Editing a minibinder against a bacterial DDE-type integrase

The target is a DDE-type integrase/transposase/recombinase from the Terrabacteria group, possibly a single domain of that protein.

Target sequence: MKGAAQADLVDRHFRRFRTDQLWVADFTYVWTWSGWVYVAFVFDAYSRRVLGWRAATSMATPLVLDCLEMALFARRREGATGFAGLTHHTDAGSVYTSIAFTERLADEHIDPSVGSVGDAYDNSLAESQIGLYKSELIHLEGPWRDVAHVEAATAEWVS

Starting binder sequence: KISEEEYKKRLNEISDQAQKLAKKILKEFDKKMIEIRKKAKEEGVSEEDLKEKEAELEKEQQEAMKELFEKFLAKVDELEKEYQ

Co-folded model of the target and the binder:
Amino acid sequence: MKGAAQADLVDRHFRRFRTDQLWVADFTYVWTWSGWVYVAFVFDAYSRRVLGWRAATSMATPLVLDCLEMALFARRREGATGFAGLTHHTDAGSVYTSIAFTERLADEHIDPSVGSVGDAYDNSLAESQIGLYKSELIHLEGPWRDVAHVEAATAEWVS
Amino acid sequence: KISEEEYKKRLNEISDQAQKLAKKILKEFDKKMIEIRKKAKEEGVSEEDLKEKEAELEKEQQEAMKELFEKFLAKVDELEKEYQ
């Protein structure tokens, strides 16, 4: 629809002019000999950087909170003085709707966005970055022993 | 016996199958968790009572994921025999 495409273009235009306008969060899970390992990421839609990441053995709120805190710390170290007007977007995931997580976003004046809100381009950023993570690391350098093995390899891959 | 390259390929295929089923389990868990939180907000359930319900659902999710893991571990054990 032309009206929807125009709204999408305008929205993408504003969100792509600088860092800290739109962050996209997602996670994936890795089969290891010791059990499932979950890896969460936060990406900046403008710079396409991984701002934060975390590996854990539980799909729970601390995983995504730690990931968010890493992103906040990284941006503050680079000179960010506040995050009012920033949108934190994820497709789905109940961990992103917990009271602890949403209160942490509110403390920083970050606007939450959950679900299929936003345009296909923003959603495809996380999908494409997770795809690279899998093809360049997870599928190439396995088998994986445990969370520590995945974590060490992920730290190297991100840097 | 199979080569290391074939071993890695088949291990990734088993892992990918397990991940597809894991996605379904996690999506079902997400729906239940969101519904519990929505009802708790509508009914004024205490934060402590909500945390208890969340913990019960999280335990169910962990058990389902563990069962899935064990199912595919048998397939991986079979592959290990062919490699070694």

All structures and binding effects described here are predicted by computation, and none is a laboratory measurement.

How does editing the binder's valine 76 to leucine affect recognition of the target? In the starting design, our template for now, Val76 sits in the second helix against the target's Trp31 and Trp33. Predicted recognition suffers, so we keep valine. Leucine reaches the same tryptophans, and the binder's Phe69 picks up contact with Trp33. These contacts do not explain the setback, though the longer side chain may fit less comfortably.

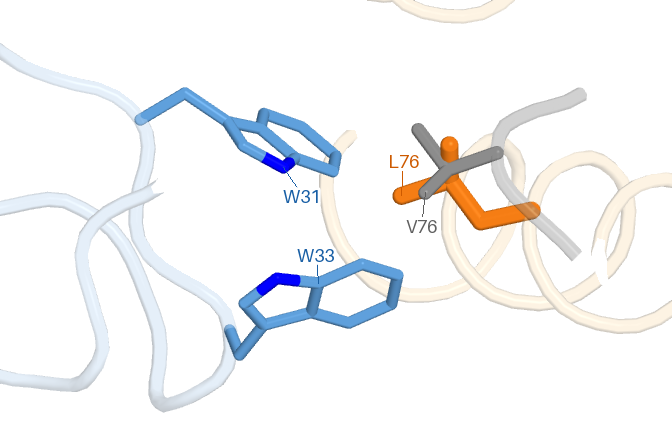
Valine 76 to leucine beside the target's Trp31 and Trp33, with the old side chain gray, the new one orange and target residues blue. Dashes in these pictures mark polar contacts in a single prediction; only those that persist from model to model count as bonds in the text.

True or false: editing leucine 11 to phenylalanine changes binding very little. Leu11, in the binder's first helix, rests on the target's Pro143. True, according to the prediction, and the template stands. The ring keeps Pro143 and extends to Trp31 and Trp33. Elsewhere, the binder's Lys8 gains a hydrogen bond to the backbone of the target's Leu140, while its Phe69 loses touch with the target's Thr32. There seems to be room for a ring here, but extra hydrophobic contact alone brings no clear benefit.

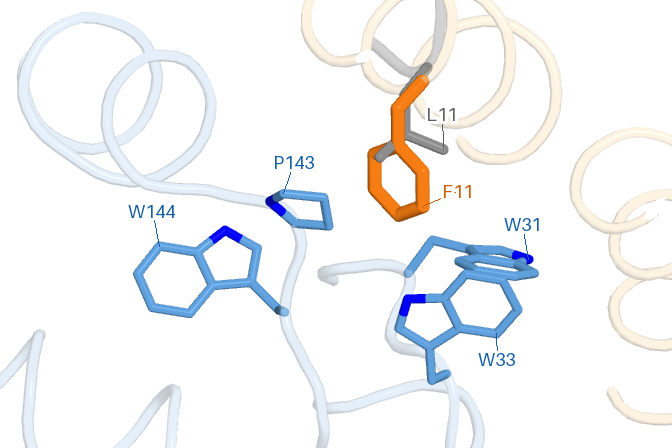
Leucine 11 to phenylalanine, with the target's Trp31, Trp33, Pro143 and Trp144.

Is editing alanine 22 to aspartate harmful or helpful? This small residue in the first helix lies against the target's Tyr29 and Trp36. Very harmful, the prediction suggests, and alanine stays. The candidate has no reliably predicted position on the target, so we cannot inspect its contacts. A likely cause is that aspartate pushes a larger, charged group against aromatic rings, where it would shed water without finding a good partner.

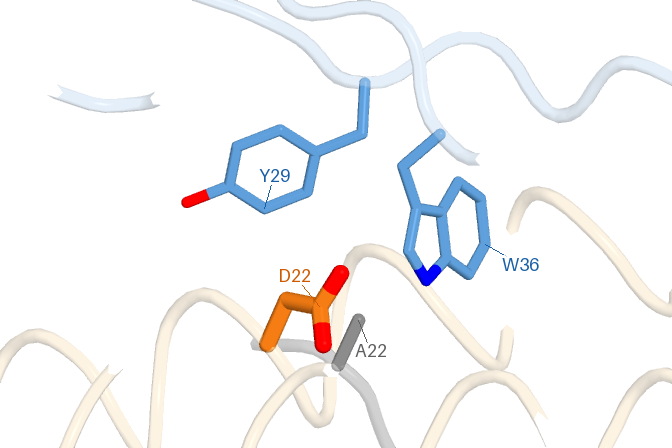
Alanine 22 to aspartate, with the target's Tyr29 and Trp36.

What does editing aspartate 30 to leucine do to affinity? Farther along the first helix, Asp30 nestles against the target's Gly93 and Ser94, hydrogen bonding to both the backbone and the side chain of that serine. The edit sharply reduces predicted affinity and is dropped. Again, how the binder would sit is uncertain. Leucine's side chain cannot form hydrogen bonds, so it probably removes a polar anchor. Evidently a greasy residue is no general recipe for a better interface.

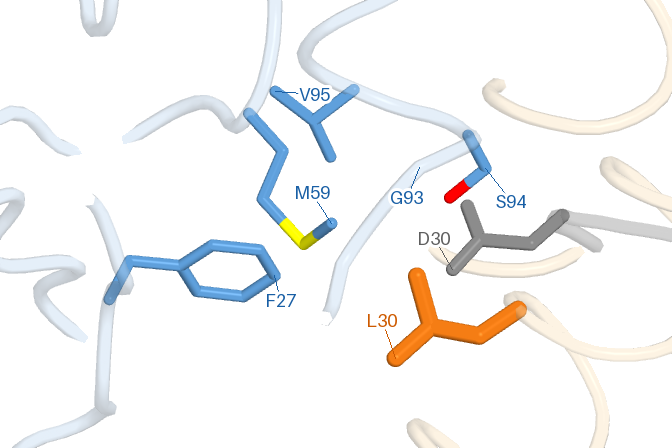
Aspartate 30 to leucine, with the target's Phe27, Met59, Gly93, Ser94 and Val95.

Can we work out what asparagine 12 to glutamine does to recognition? Asn12, in the binder's first helix, leans on the target's His139 and hydrogen bonds to its backbone. Recognition is predicted to weaken, and the template is unchanged. Glutamine still touches His139, but now bonds to its side chain instead. The binder's Asp16 loses its own bond to that histidine, and its Leu11 leaves the target's Pro143. The amide chemistry is the same, so the extra carbon probably puts the group in the wrong place for the backbone.

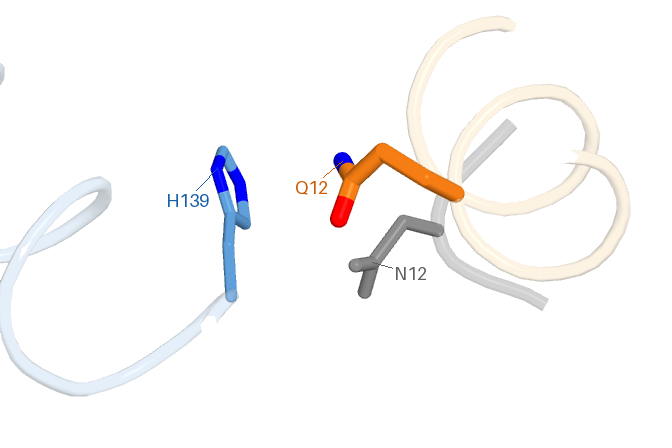
Asparagine 12 to glutamine beside the target's His139.

True or false: editing lysine 8 to histidine makes little difference to binding. Lys8, early in the first helix, only grazes the target's Leu140 and Gly142. True, as modelled, so lysine remains. Histidine brushes Gly142 and Pro143 just as lightly. Neither side chain engages the target firmly in this setting, which may be why the exchange matters so little.

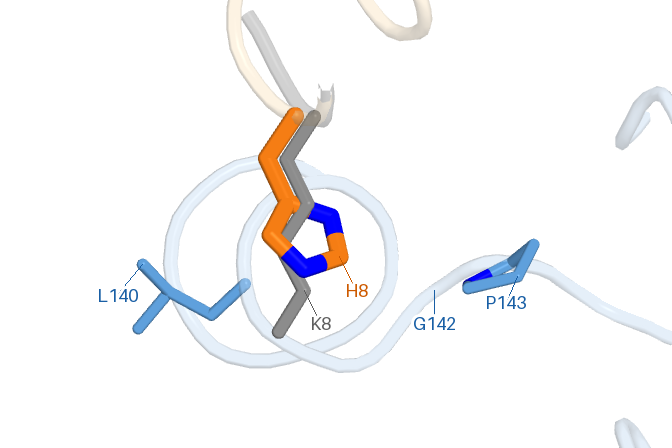
Lysine 8 to histidine near the target's Leu140, Gly142 and Pro143.

Would asparagine 12 to glutamate hurt or help? Recall that the template's Asn12 bonds to the backbone of the target's His139 and lies against that residue. It is predicted to hurt, and we set it aside. Glutamate finds no lasting contact. The binder also loses the touch of Leu11 on Pro143 and the hydrogen bonds from Asp16 to His139 and from Gln19 to Lys134, although its Phe69 gains Trp33. Both replacements for Asn12 are longer and both give up the backbone bond, suggesting that this short amide helps seat the surrounding helix.

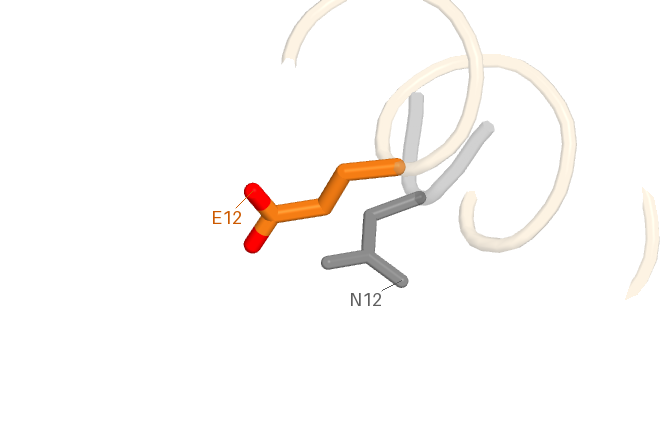
Asparagine 12 to glutamate, with the old binder laid onto the new pose and no target residue near enough to draw.

Here is a simple question: what happens to affinity when methionine 65 goes to alanine? Met65, in the binder's second helix, lays its side chain across the target's Trp36 and Tyr38, while its backbone hydrogen bonds to Trp36. Computed affinity falls steeply, so we retain methionine. Alanine preserves the backbone bond but no longer packs against either ring. The long, flexible side chain seems to supply something that the bond alone cannot.

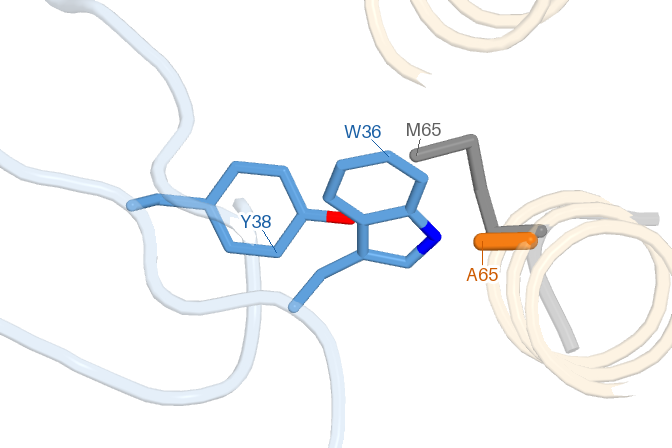
Methionine 65 to alanine, with the target's Trp36 and Tyr38.

What should we expect for recognition from arginine 37 to glutamine? Late in the first helix, Arg37 hydrogen bonds to the target's Thr97 and to the backbone of Ser94, and touches Ser98. Predicted recognition looks essentially the same, and the edit is not adopted. Glutamine bonds to Thr97 and rests against it, giving up both serines. The binder's Glu47 and Leu50 now reach the target's Ile99, while its Phe69 loses Thr32. Gains may offset losses, and the positive charge appears dispensable.

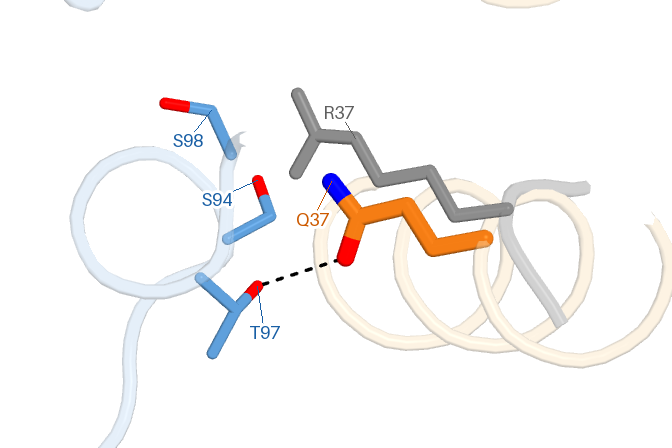
Arginine 37 to glutamine, with the target's Ser94, Thr97 and Ser98.

True or false: methionine 65 to valine leaves binding much as it is. The template's methionine, remember, spans the target's Trp36 and Tyr38 and bonds to Trp36 through its backbone. False; predicted binding deteriorates badly, and methionine stays. Valine keeps both the bond and the packing with Trp36, but misses Tyr38. New contacts from the binder's Ser15, Ala18 and Phe72 to the target's Trp31 do not compensate. Since alanine also misses Tyr38, we can infer that reach matters here as well as hydrophobicity.

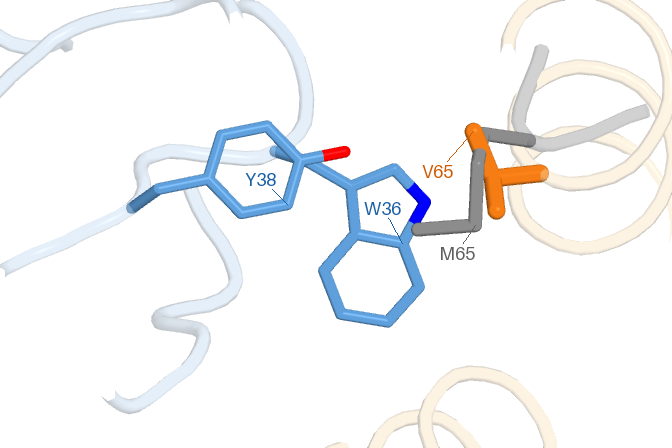
Methionine 65 to valine, with the target's Trp36 and Tyr38.

Does editing the binder's phenylalanine 29 to tyrosine do harm or good? Phe29, in the first helix, makes only glancing contact with the target's Ser94. Neither, going by the prediction, so the template holds. The tyrosine has no consistent contact with the target. Its added hydroxyl presumably finds no partner there to make use of it.

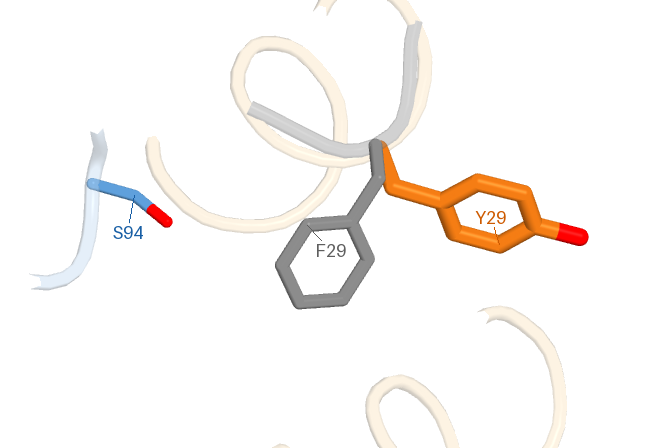
The binder's phenylalanine 29 to tyrosine, near the target's Ser94.

And what does phenylalanine 69 to histidine do to affinity? Phe69, in the binder's second helix, presses against the target's Trp31, Thr32, Gly35 and Trp36. The edit raises predicted affinity, and this candidate becomes the template. Histidine still packs against Trp31 and Gly35, and it adds hydrogen bonds to the backbone of Thr32, Trp33 and Gly35. The target's chain turns back on itself here, exposing polar backbone groups among the tryptophans. Histidine probably suits the spot because it offers a flat ring together with nitrogens that can pair with those groups.

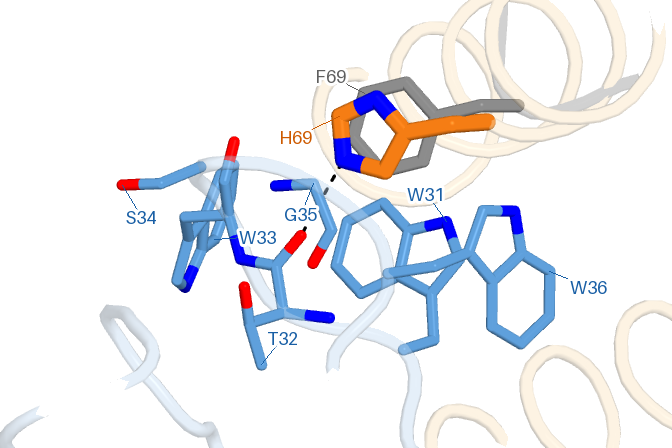
Phenylalanine 69 to histidine, with the target's stretch from Trp31 through Trp36.

With His69 in place, how does glutamate 42 to aspartate bear on recognition? Glu42, near the end of the binder's first helix, has no persistent contact with the target. Modelled recognition is about the same, and we keep glutamate. Aspartate stays out of contact too. Shortening a side chain away from the interface while preserving its charge probably gives the target little to notice.

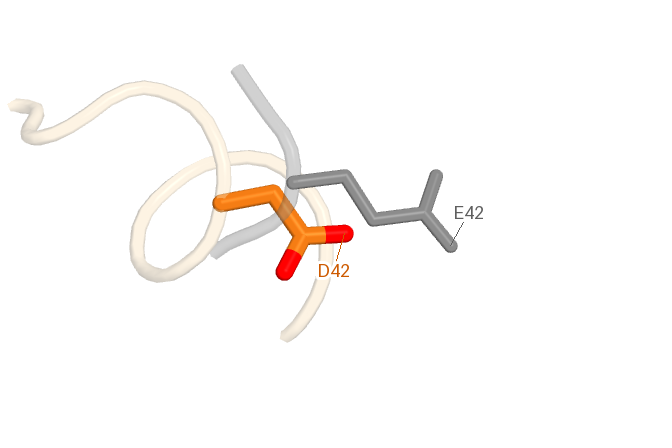
Glutamate 42 to aspartate, with no target residue close enough to show.

True or false: alanine 18 to isoleucine hardly alters binding. Ala18, in the binder's first helix, sits against the target's Trp36. False; binding is predicted to become much weaker, and the edit is discarded. Isoleucine still touches Trp36, and the binder's Leu26 gains the target's Met59. However, the binder's Asn12 loses its hold on His139, and its Gln19 loses the bond to Lys134. The bulky, branched side chain may act as a wedge, shifting the helix away from its polar partners.

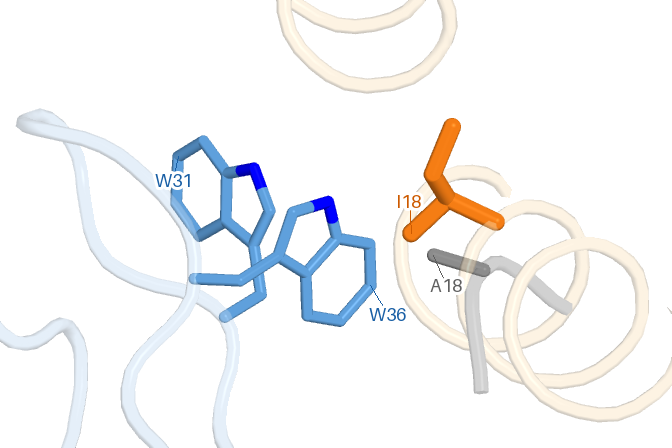
Alanine 18 to isoleucine, with the target's Trp31 and Trp36.

Is leucine 11 to tyrosine a hindrance or a help? The binder's Leu11, as we saw, lies against the target's Pro143. A help, by the prediction, and the edit joins His69 in the template. Tyrosine packs against Trp31 and Pro143 and hydrogen bonds to the backbone of Trp31 and Trp144, while the binder's Gln19 gives up a bond to the backbone of the target's Tyr29. Phenylalanine offered a similar ring without a clear gain, so the hydroxyl is the likely difference. We should be a little cautious, because phenylalanine was tried before His69 was present.

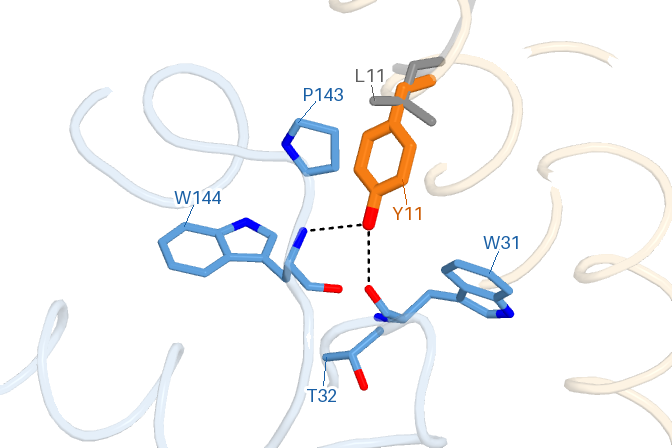
Leucine 11 to tyrosine, with the target's Trp31, Thr32, Pro143 and Trp144.

That candidate is the best overall. It carries phenylalanine 69 to histidine and leucine 11 to tyrosine, has a confidently modelled interface, and is predicted to bind far better than the starting design.

Final binder sequence: KISEEEYKKRYNEISDQAQKLAKKILKEFDKKMIEIRKKAKEEGVSEEDLKEKEAELEKEQQEAMKELHEKFLAKVDELEKEYQ

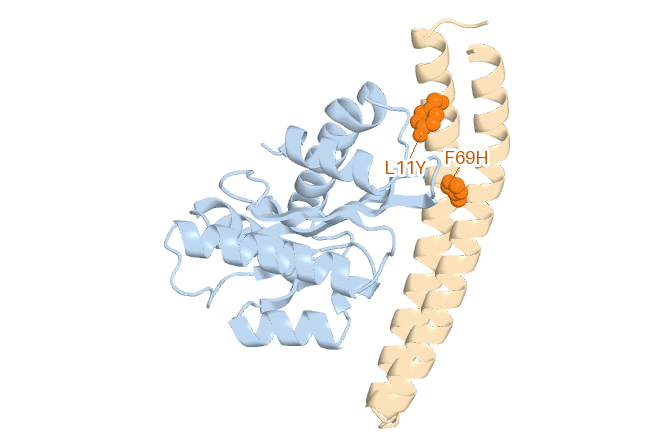
The whole final complex, with the target pale blue, the binder pale orange and the side chains that differ from the start as orange spheres.

So what does this target want from a binder? The predictions favor covering its aromatic patch of Tyr29, Trp31, Trp33, Trp36 and Tyr38 while satisfying the exposed backbone nearby. Rings that can hydrogen bond do both: histidine at binder position 69 and tyrosine at 11. They also favor a long hydrophobic side chain at 65 that reaches the target's Tyr38, small alanines at 18 and 22, and valine over leucine at 76. On either side of the patch, short polar residues are preferred, with the binder's Asn12 meeting His139 and its Asp30 meeting Ser94.

Binder positions 8, 29, 37 and 42 tolerate the replacements tried, without predicted gain. The things to avoid, on this computed evidence, are bulk at 18, charge at 22, a shortened side chain at 65, a lengthened one at 12, and a hydrophobic replacement for the aspartate at 30.